Biochemist: The target is a DinB family protein from an Ignavibacteria bacterium, possibly just one domain of it: MERAIMRPDSTEYAPYYEQYISAVPDGDLIHILELQLETSSTLFKSLSDAQAITTYQPGKWTIKQVLRHVIDAERIFTFRALCIARGERQELPGFDQEEYVRQSDCNEYPWHDLVEEFQHVRHATISLFRSLPPDAWFRRGVASKFEVTVRALAYITAGHERHHTEIIRTRYL

The starting design is a 66-residue minibinder: MKELELTEKQLEILLEEAKEENNITYEEAKEFAGSGLKFYLRSPDGDEPIRIFIFEKDGKYYYILK

This is the structural model for those sequences.
Amino acid sequence: MERAIMRPDSTEYAPYYEQYISAVPDGDLIHILELQLETSSTLFKSLSDAQAITTYQPGKWTIKQVLRHVIDAERIFTFRALCIARGERQELPGFDQEEYVRQSDCNEYPWHDLVEEFQHVRHATISLFRSLPPDAWFRRGVASKFEVTVRALAYITAGHERHHTEIIRTRYL
Amino acid sequence: MKELELTEKQLEILLEEAKEENNITYEEAKEFAGSGLKFYLRSPDGDEPIRIFIFEKDGKYYYILK
Repeated sequence: MERAIMRPDSTEYAPYYEQYISAVPDGDLIHILELQLETSSTLFKSLSDAQAITTYQPGKWTIKQVLRHVIDAERIFTFRALCIARGERQELPGFDQEEYVRQSDCNEYPWHDLVEEFQHVRHATISLFRSLPPDAWFRRGVASKFEVTVRALAYITAGHERHHTEIIRTRYL
Repeated sequence: MKELELTEKQLEILLEEAKEENNITYEEAKEFAGSGLKFYLRSPDGDEPIRIFIFEKDGKYYYILK
């Protein structure tokens, strides 16, 4: 049957990621990623360049920086998913999200181009996940000291974006 | 929130973090986890810390996130 992407067990990911995975609704994960692409893109396209460089509190990221982080994290989570799906046994590195955002200098980057990058990355994510053989979803690897499965990384990708998009919706707008 | 089971490897990593966060020994962290251990769990990827509660029940360890 083609329903290989069931919700991961809690033992399949670092406990920290439970907050993201629990935010993902029940259903077909690839369809959820497609729907999130559509709804989040509609939201992002509704924002002006001026809105995108705002923050809700001193010391917090701008909306651009939040989206930059979401895109970077999706690339990293799906890179981990790719490697583990291909049988990689070497521990995969973590990343420093504050430093990545700082080094990106993304507030000088056009908002429209950033939204387009979000869409391209999500399309690549969906293509990768659609291509996986059923047994690949259950393969285990190690990232940032913790064991993690491919399907857990897919749920983390969806949930992490939901988490940050909800923050934009409720705190910035 | 539901109580979620920890593997031995997950528990080991979390206790090492609790040791550092609370400036206690690993053995003290494990003892506290027997009856309940709360601390701010650092993100593996540099996100903001989140509260975690670790406890033992029937010979297995569990956690809850706040």

Where does it sit?

Structural biologist: Over a helical stretch of the target rich in aromatics, including P15, Y16, Y17 and Y20. On the target, the loop from S10 to Y13, the region around F95 and Q97, and residues K145 to E147 flank it. All structures and binding effects here are computed, not measured.

Biochemist: Step one changes the binder's Q to V at position 10, in the first helix, and D to Q at position 47, in a loop. What happens?

Structural biologist: The pair is predicted to weaken binding. Q10 hydrogen-bonds to the target's Y13 backbone and touches F146; valine cannot make that bond and rests on P15. Q47 keeps aspartate's bonds to target Y20 and Q97 and adds Y16 and H160, yet the starting design remains the baseline.

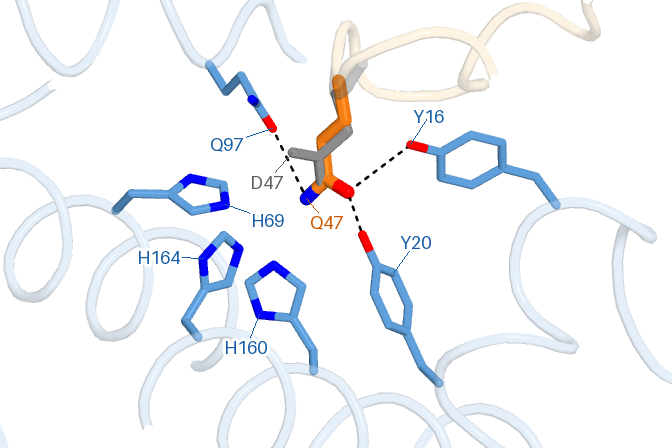
D to Q at position 47 near target Y16, Y20, Q97 and H160, with the old side chain gray, the new one orange and target residues blue. Only one of the repeated predictions is pictured each time, with dashes for its possible hydrogen bonds; the text goes by what most predictions agree on, which may be fewer bonds.

Biochemist: What about E to K at position 5, in the opening loop, with I to L at position 50, in the second strand?

Structural biologist: That is predicted to strengthen binding and becomes the baseline. E5 only grazes the target, whereas K5 makes a backbone hydrogen bond to its S10. The binder's Q10 also gains target S10 and T11. Leucine, like isoleucine, meets target Y16 and Q19. A better-seated N-terminus may be the reason.

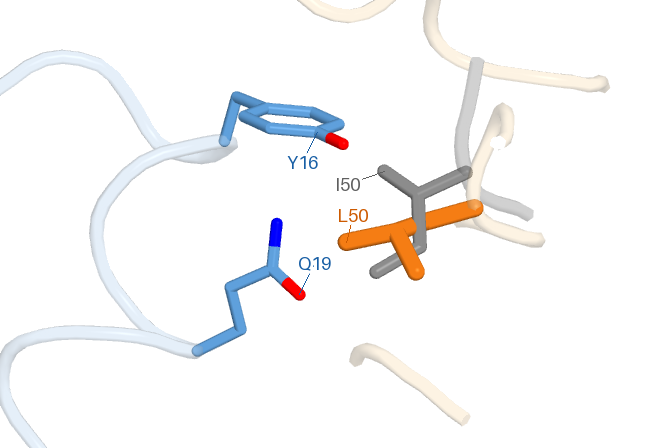
I to L at position 50 beside target Y16 and Q19.

Biochemist: Next, in loops: L to F at position 4, T to S at position 7 and D to M at position 45.

Structural biologist: These are predicted to be advantageous, and all carry forward. Position 4 still touches target S10 and E18, and position 7 still touches T11. In the preceding baseline, D45 bonds to target Y20 and contacts H69. Methionine instead lies among Y17, Y20, F77 and F95, retaining a backbone bond to Q97. A flexible, nonpolar chain plausibly suits those rings, though its contribution isn't isolated.

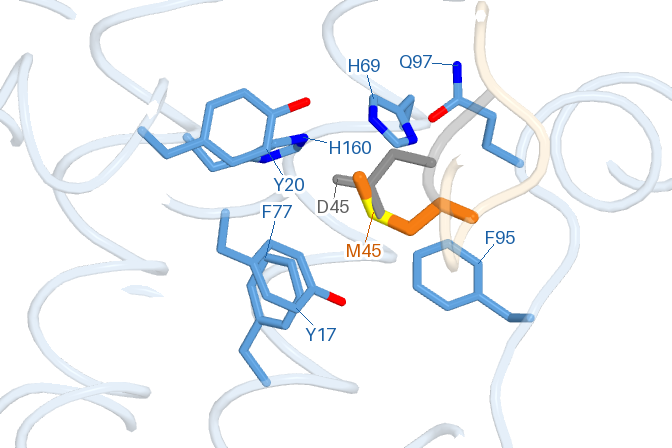
D to M at position 45 among target Y17, Y20, F77, F95 and Q97.

Biochemist: And G to K at position 34, in the second helix, plus E to P at position 48, in a loop?

Structural biologist: Binding is predicted to weaken, so the baseline stands. Position 34 has no lasting target contact either way, and proline preserves the backbone bond to target Y16. The contacts don't explain it.

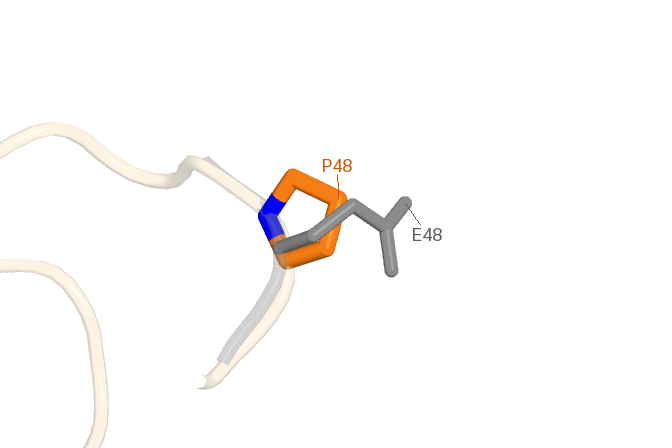
E to P at position 48, with no target residue close enough to draw.

Biochemist: Within one loop, take S to G at position 43, D to Q at position 47 and E to P at position 48.

Structural biologist: The combination is predicted to be very damaging and is dropped. Positions 43 and 48 now scarcely reach target Y16, position 47 loses its bond to Q97, and the binder's M45 leaves Y20 and F77. Flexible glycine and rigid proline may reshape the loop.

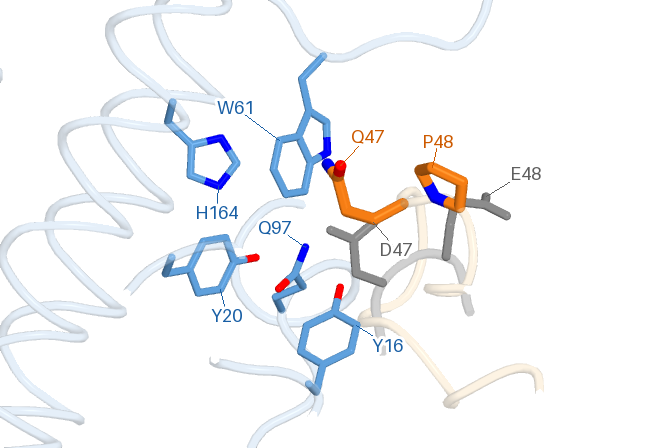
D to Q at position 47 and E to P at position 48 near target Y16, Y20 and Q97.

Biochemist: How does D to Q at position 47 fare with K to Q at position 66, the C-terminus?

Structural biologist: It is predicted to weaken binding, leaving the baseline in place. Aspartate bonds only to target Q97 here, while glutamine also reaches Y16, Y20, H69 and H164. Position 66 stays off the interface. More hydrogen bonds need not help, perhaps because burying polar groups costs them their water.

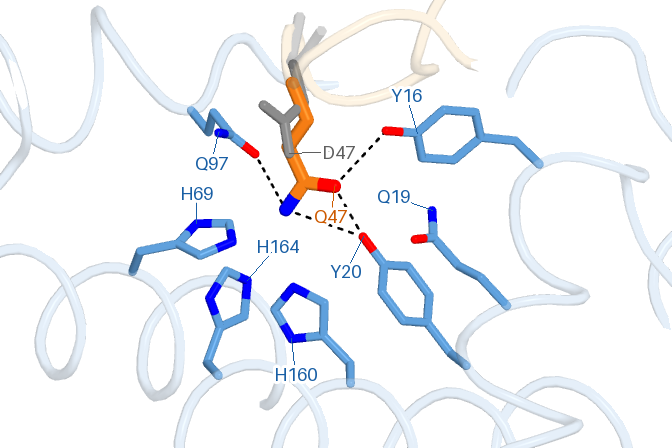
D to Q at position 47 near target Y16, Y20, H69, Q97 and H164.

Biochemist: Now S to E at position 35, in the second helix, with D to Q at position 47.

Structural biologist: This step is predicted to weaken binding greatly and isn't kept. Neither residue at 35 holds the target. Position 47 loses target Q97, while the binder's L41, S43 and P44 lose P15, Y16 and Y17, respectively. Why the segment loosens is unclear.

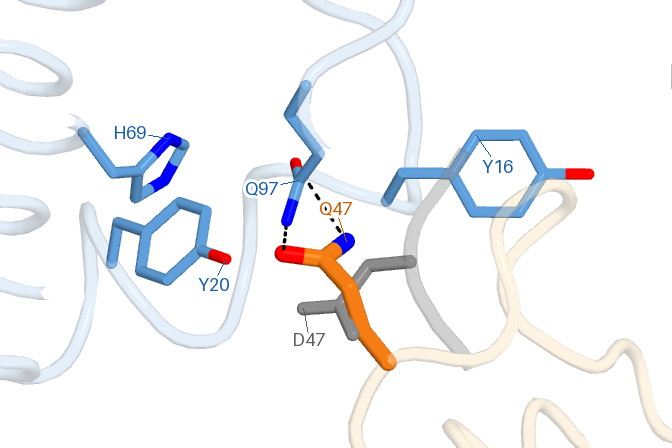
D to Q at position 47 with target Y16, Y20, H69 and Q97.

Biochemist: What of R to E at position 42, in the same loop as D to Q at position 47?

Structural biologist: Together they are predicted to be severely damaging; the baseline holds. R42 only brushes target Y16, and glutamate loses even that. The binder shifts, with Q47 moving from target Q97 to K60 and P44 leaving Y16 and Y17. The charge reversal might disturb the loop.

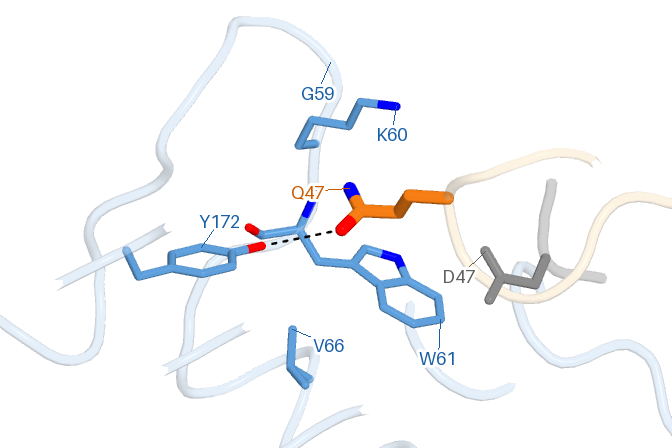
D to Q at position 47 near target K60 and W61, with the old binder overlaid on the new pose.

Biochemist: Suppose we combine Q to L at position 10 and I to L at position 13, in the first helix, with L to Y at position 50.

Structural biologist: That is predicted to weaken binding drastically and is set aside. No reliable arrangement emerges, so new contacts can't be read. Leucine cannot reproduce Q10's bonds to the target's S10 and Y13 backbone. The fit of binder I13 against target K145 and F146, or L50 against Y16, may also suffer.

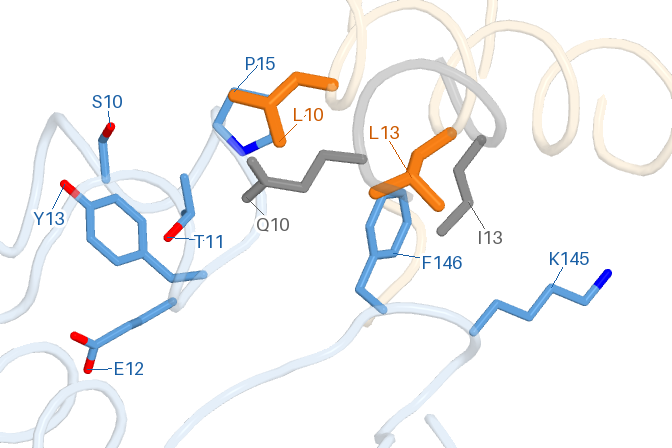
Q to L at position 10 and I to L at position 13 near target S10, Y13, K145 and F146.

Biochemist: Then F to L at position 4, M to K at position 45 and D to N at position 47?

Structural biologist: They are predicted to be highly damaging, and none is retained. Leucine keeps target S10 and E18, but lysine abandons methionine's aromatic partners, and asparagine loses target Q97. A charged tip probably suits that aromatic patch poorly.

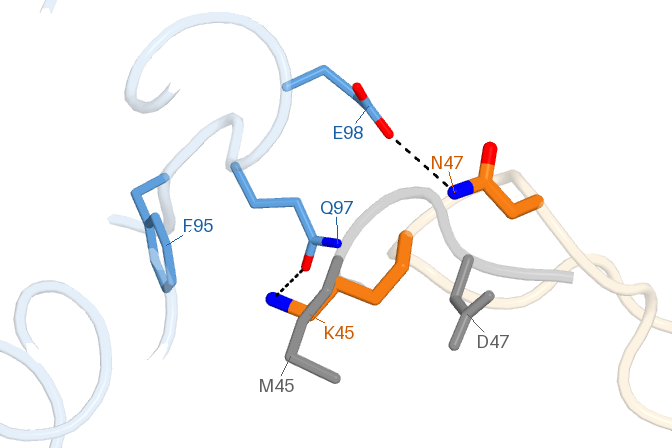
M to K at position 45 and D to N at position 47 near target F95, Q97 and E98, with the old binder overlaid on the new pose.

Biochemist: Consider L to M at position 41, in the first strand, with D to Q at position 47.

Structural biologist: The step is predicted to weaken binding, so the baseline stays. Methionine covers target P15 and Y16 as leucine does. Position 47 still touches target Q97, but its hydrogen bond moves from there to Y20.

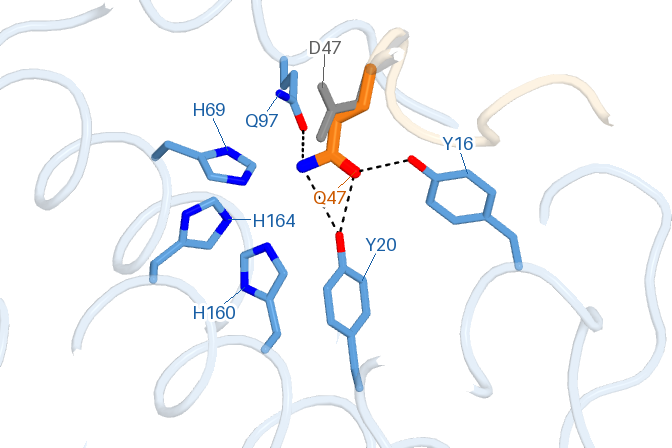
D to Q at position 47 near target Y20 and Q97.

Biochemist: And L to M at position 41 with E to K at position 56, in the second strand?

Structural biologist: This pairing is predicted to strengthen binding and becomes the baseline. M41 keeps target P15 and Y16, position 56 makes no lasting contact, and the binder's L14 loses P15, so contacts don't explain the gain. The comparison does cast suspicion on Q47 in the previous step.

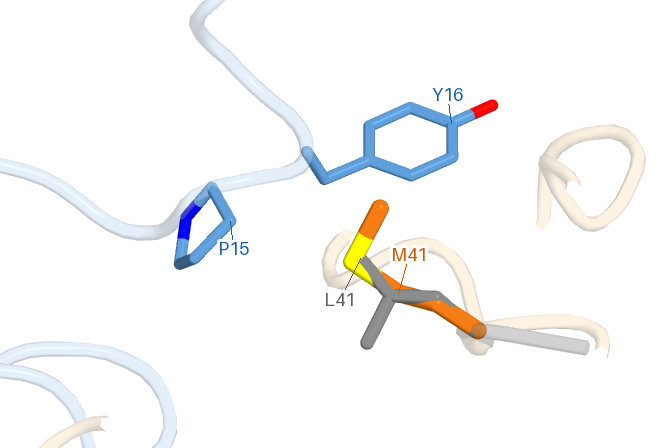
L to M at position 41 against target P15 and Y16.

Biochemist: What follows from I to V at position 13 and Y to E at position 63, in the third strand?

Structural biologist: Binding is predicted to weaken sharply, and both are discarded. The binder finds no convincing placement. Valine shortens the chain that meets target K145 and F146, and glutamate puts charge where a ring lay on P15. Either could matter.

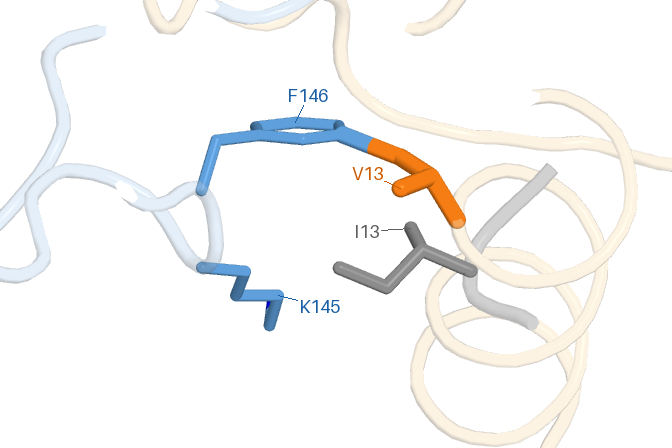
I to V at position 13 beside target K145 and F146.

Biochemist: Next is K to S at position 9, in the first helix, with D to Q at position 47 and E to P at position 48.

Structural biologist: The set is predicted to be damaging and isn't adopted. Serine forfeits lysine's salt bridge to target E147. P48 keeps the backbone bond to target Y16, and Q47 gains bonds to Y16, Y20, Q97 and H164, apparently without compensating.

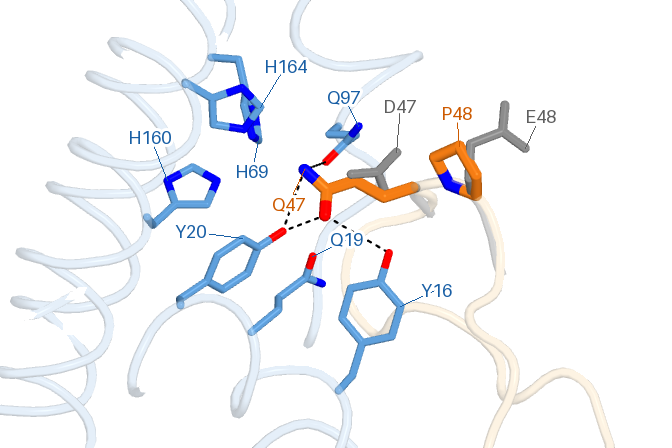
D to Q at position 47 and E to P at position 48 near target Y16, Y20, Q97 and H164.

Biochemist: How about R to E at position 42 with S to G at position 43?

Structural biologist: These are predicted to weaken binding substantially; the baseline is unchanged. Position 42 still just skims target Y16, glycine loses serine's contact with it, and the binder's L50 leaves Q19. Loop shape may again be involved.

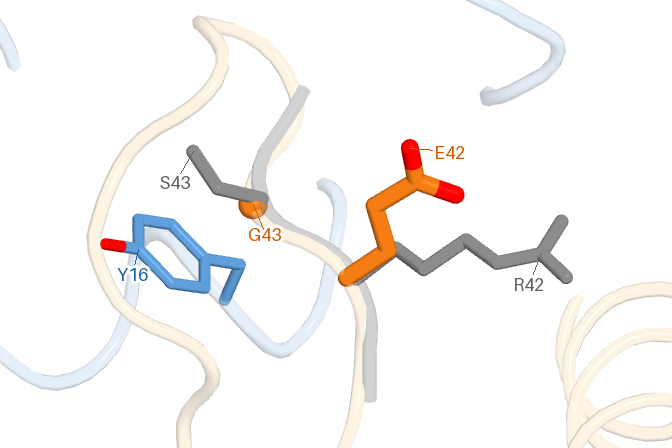
R to E at position 42 and S to G at position 43 beside target Y16.

Biochemist: And D to Q at position 47 with F to L at position 53, in the second strand?

Structural biologist: That is predicted to be damaging, so neither stays. Aspartate simply rests against target Q97 in this baseline; glutamine adds bonds to it and Y20. Position 53 has no steady target partner. The contacts leave the decline unexplained.

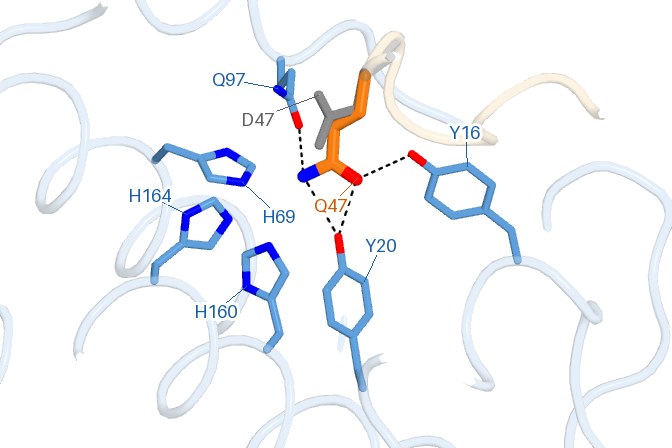
D to Q at position 47 near target Y20 and Q97.

Biochemist: What about R to E at position 42, E to P at position 48 and I to V at position 54, in the second strand?

Structural biologist: They are predicted to weaken binding greatly and are dropped. Positions 42 and 48 lose target Y16, with proline just grazing R171, and 54 remains off the interface. The binder's M41, S43 and P44 lose target P15, Y16 and Y17. New contacts from its strands apparently don't make up for that.

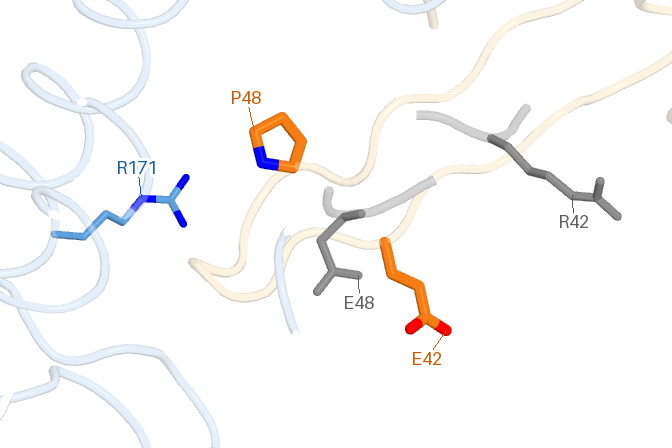
R to E at position 42 and E to P at position 48 with target R171, the old binder overlaid on the new pose.

Biochemist: Which design comes out best?

Structural biologist: The baseline from step twelve, predicted to bind far better than the start, with a confidently modelled interface. It carries F4, K5, S7, M41, M45, L50 and K56: MKEFKLSEKQLEILLEEAKEENNITYEEAKEFAGSGLKFYMRSPMGDEPLRIFIFKKDGKYYYILK

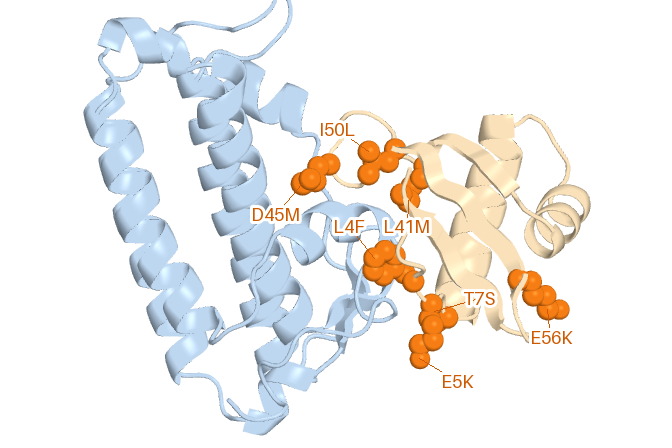
The final complex, with the target pale blue, the binder pale orange and side chains that differ from the start as orange spheres.

Biochemist: So what does this target want?

Structural biologist: The predictions favor nonpolar cover for its P15 and Y16, supplied by binder M41, P44, L50 and Y63, and a flexible hydrophobic chain at binder position 45 among target Y17, Y20, F77 and F95. On the binder's first helix, they favor lysine at 9 for target E147, glutamine at 10 for the S10 and Y13 backbone, and isoleucine at 13 against K145 and F146.

They also favor keeping the binder's R42, S43, D47 and E48. Every step with glutamine at 47 is predicted to weaken binding, even when it adds hydrogen bonds. Avoid that, along with glutamate at 42, glycine at 43, lysine at 45 and proline at 48, remembering that each appears only alongside other changes.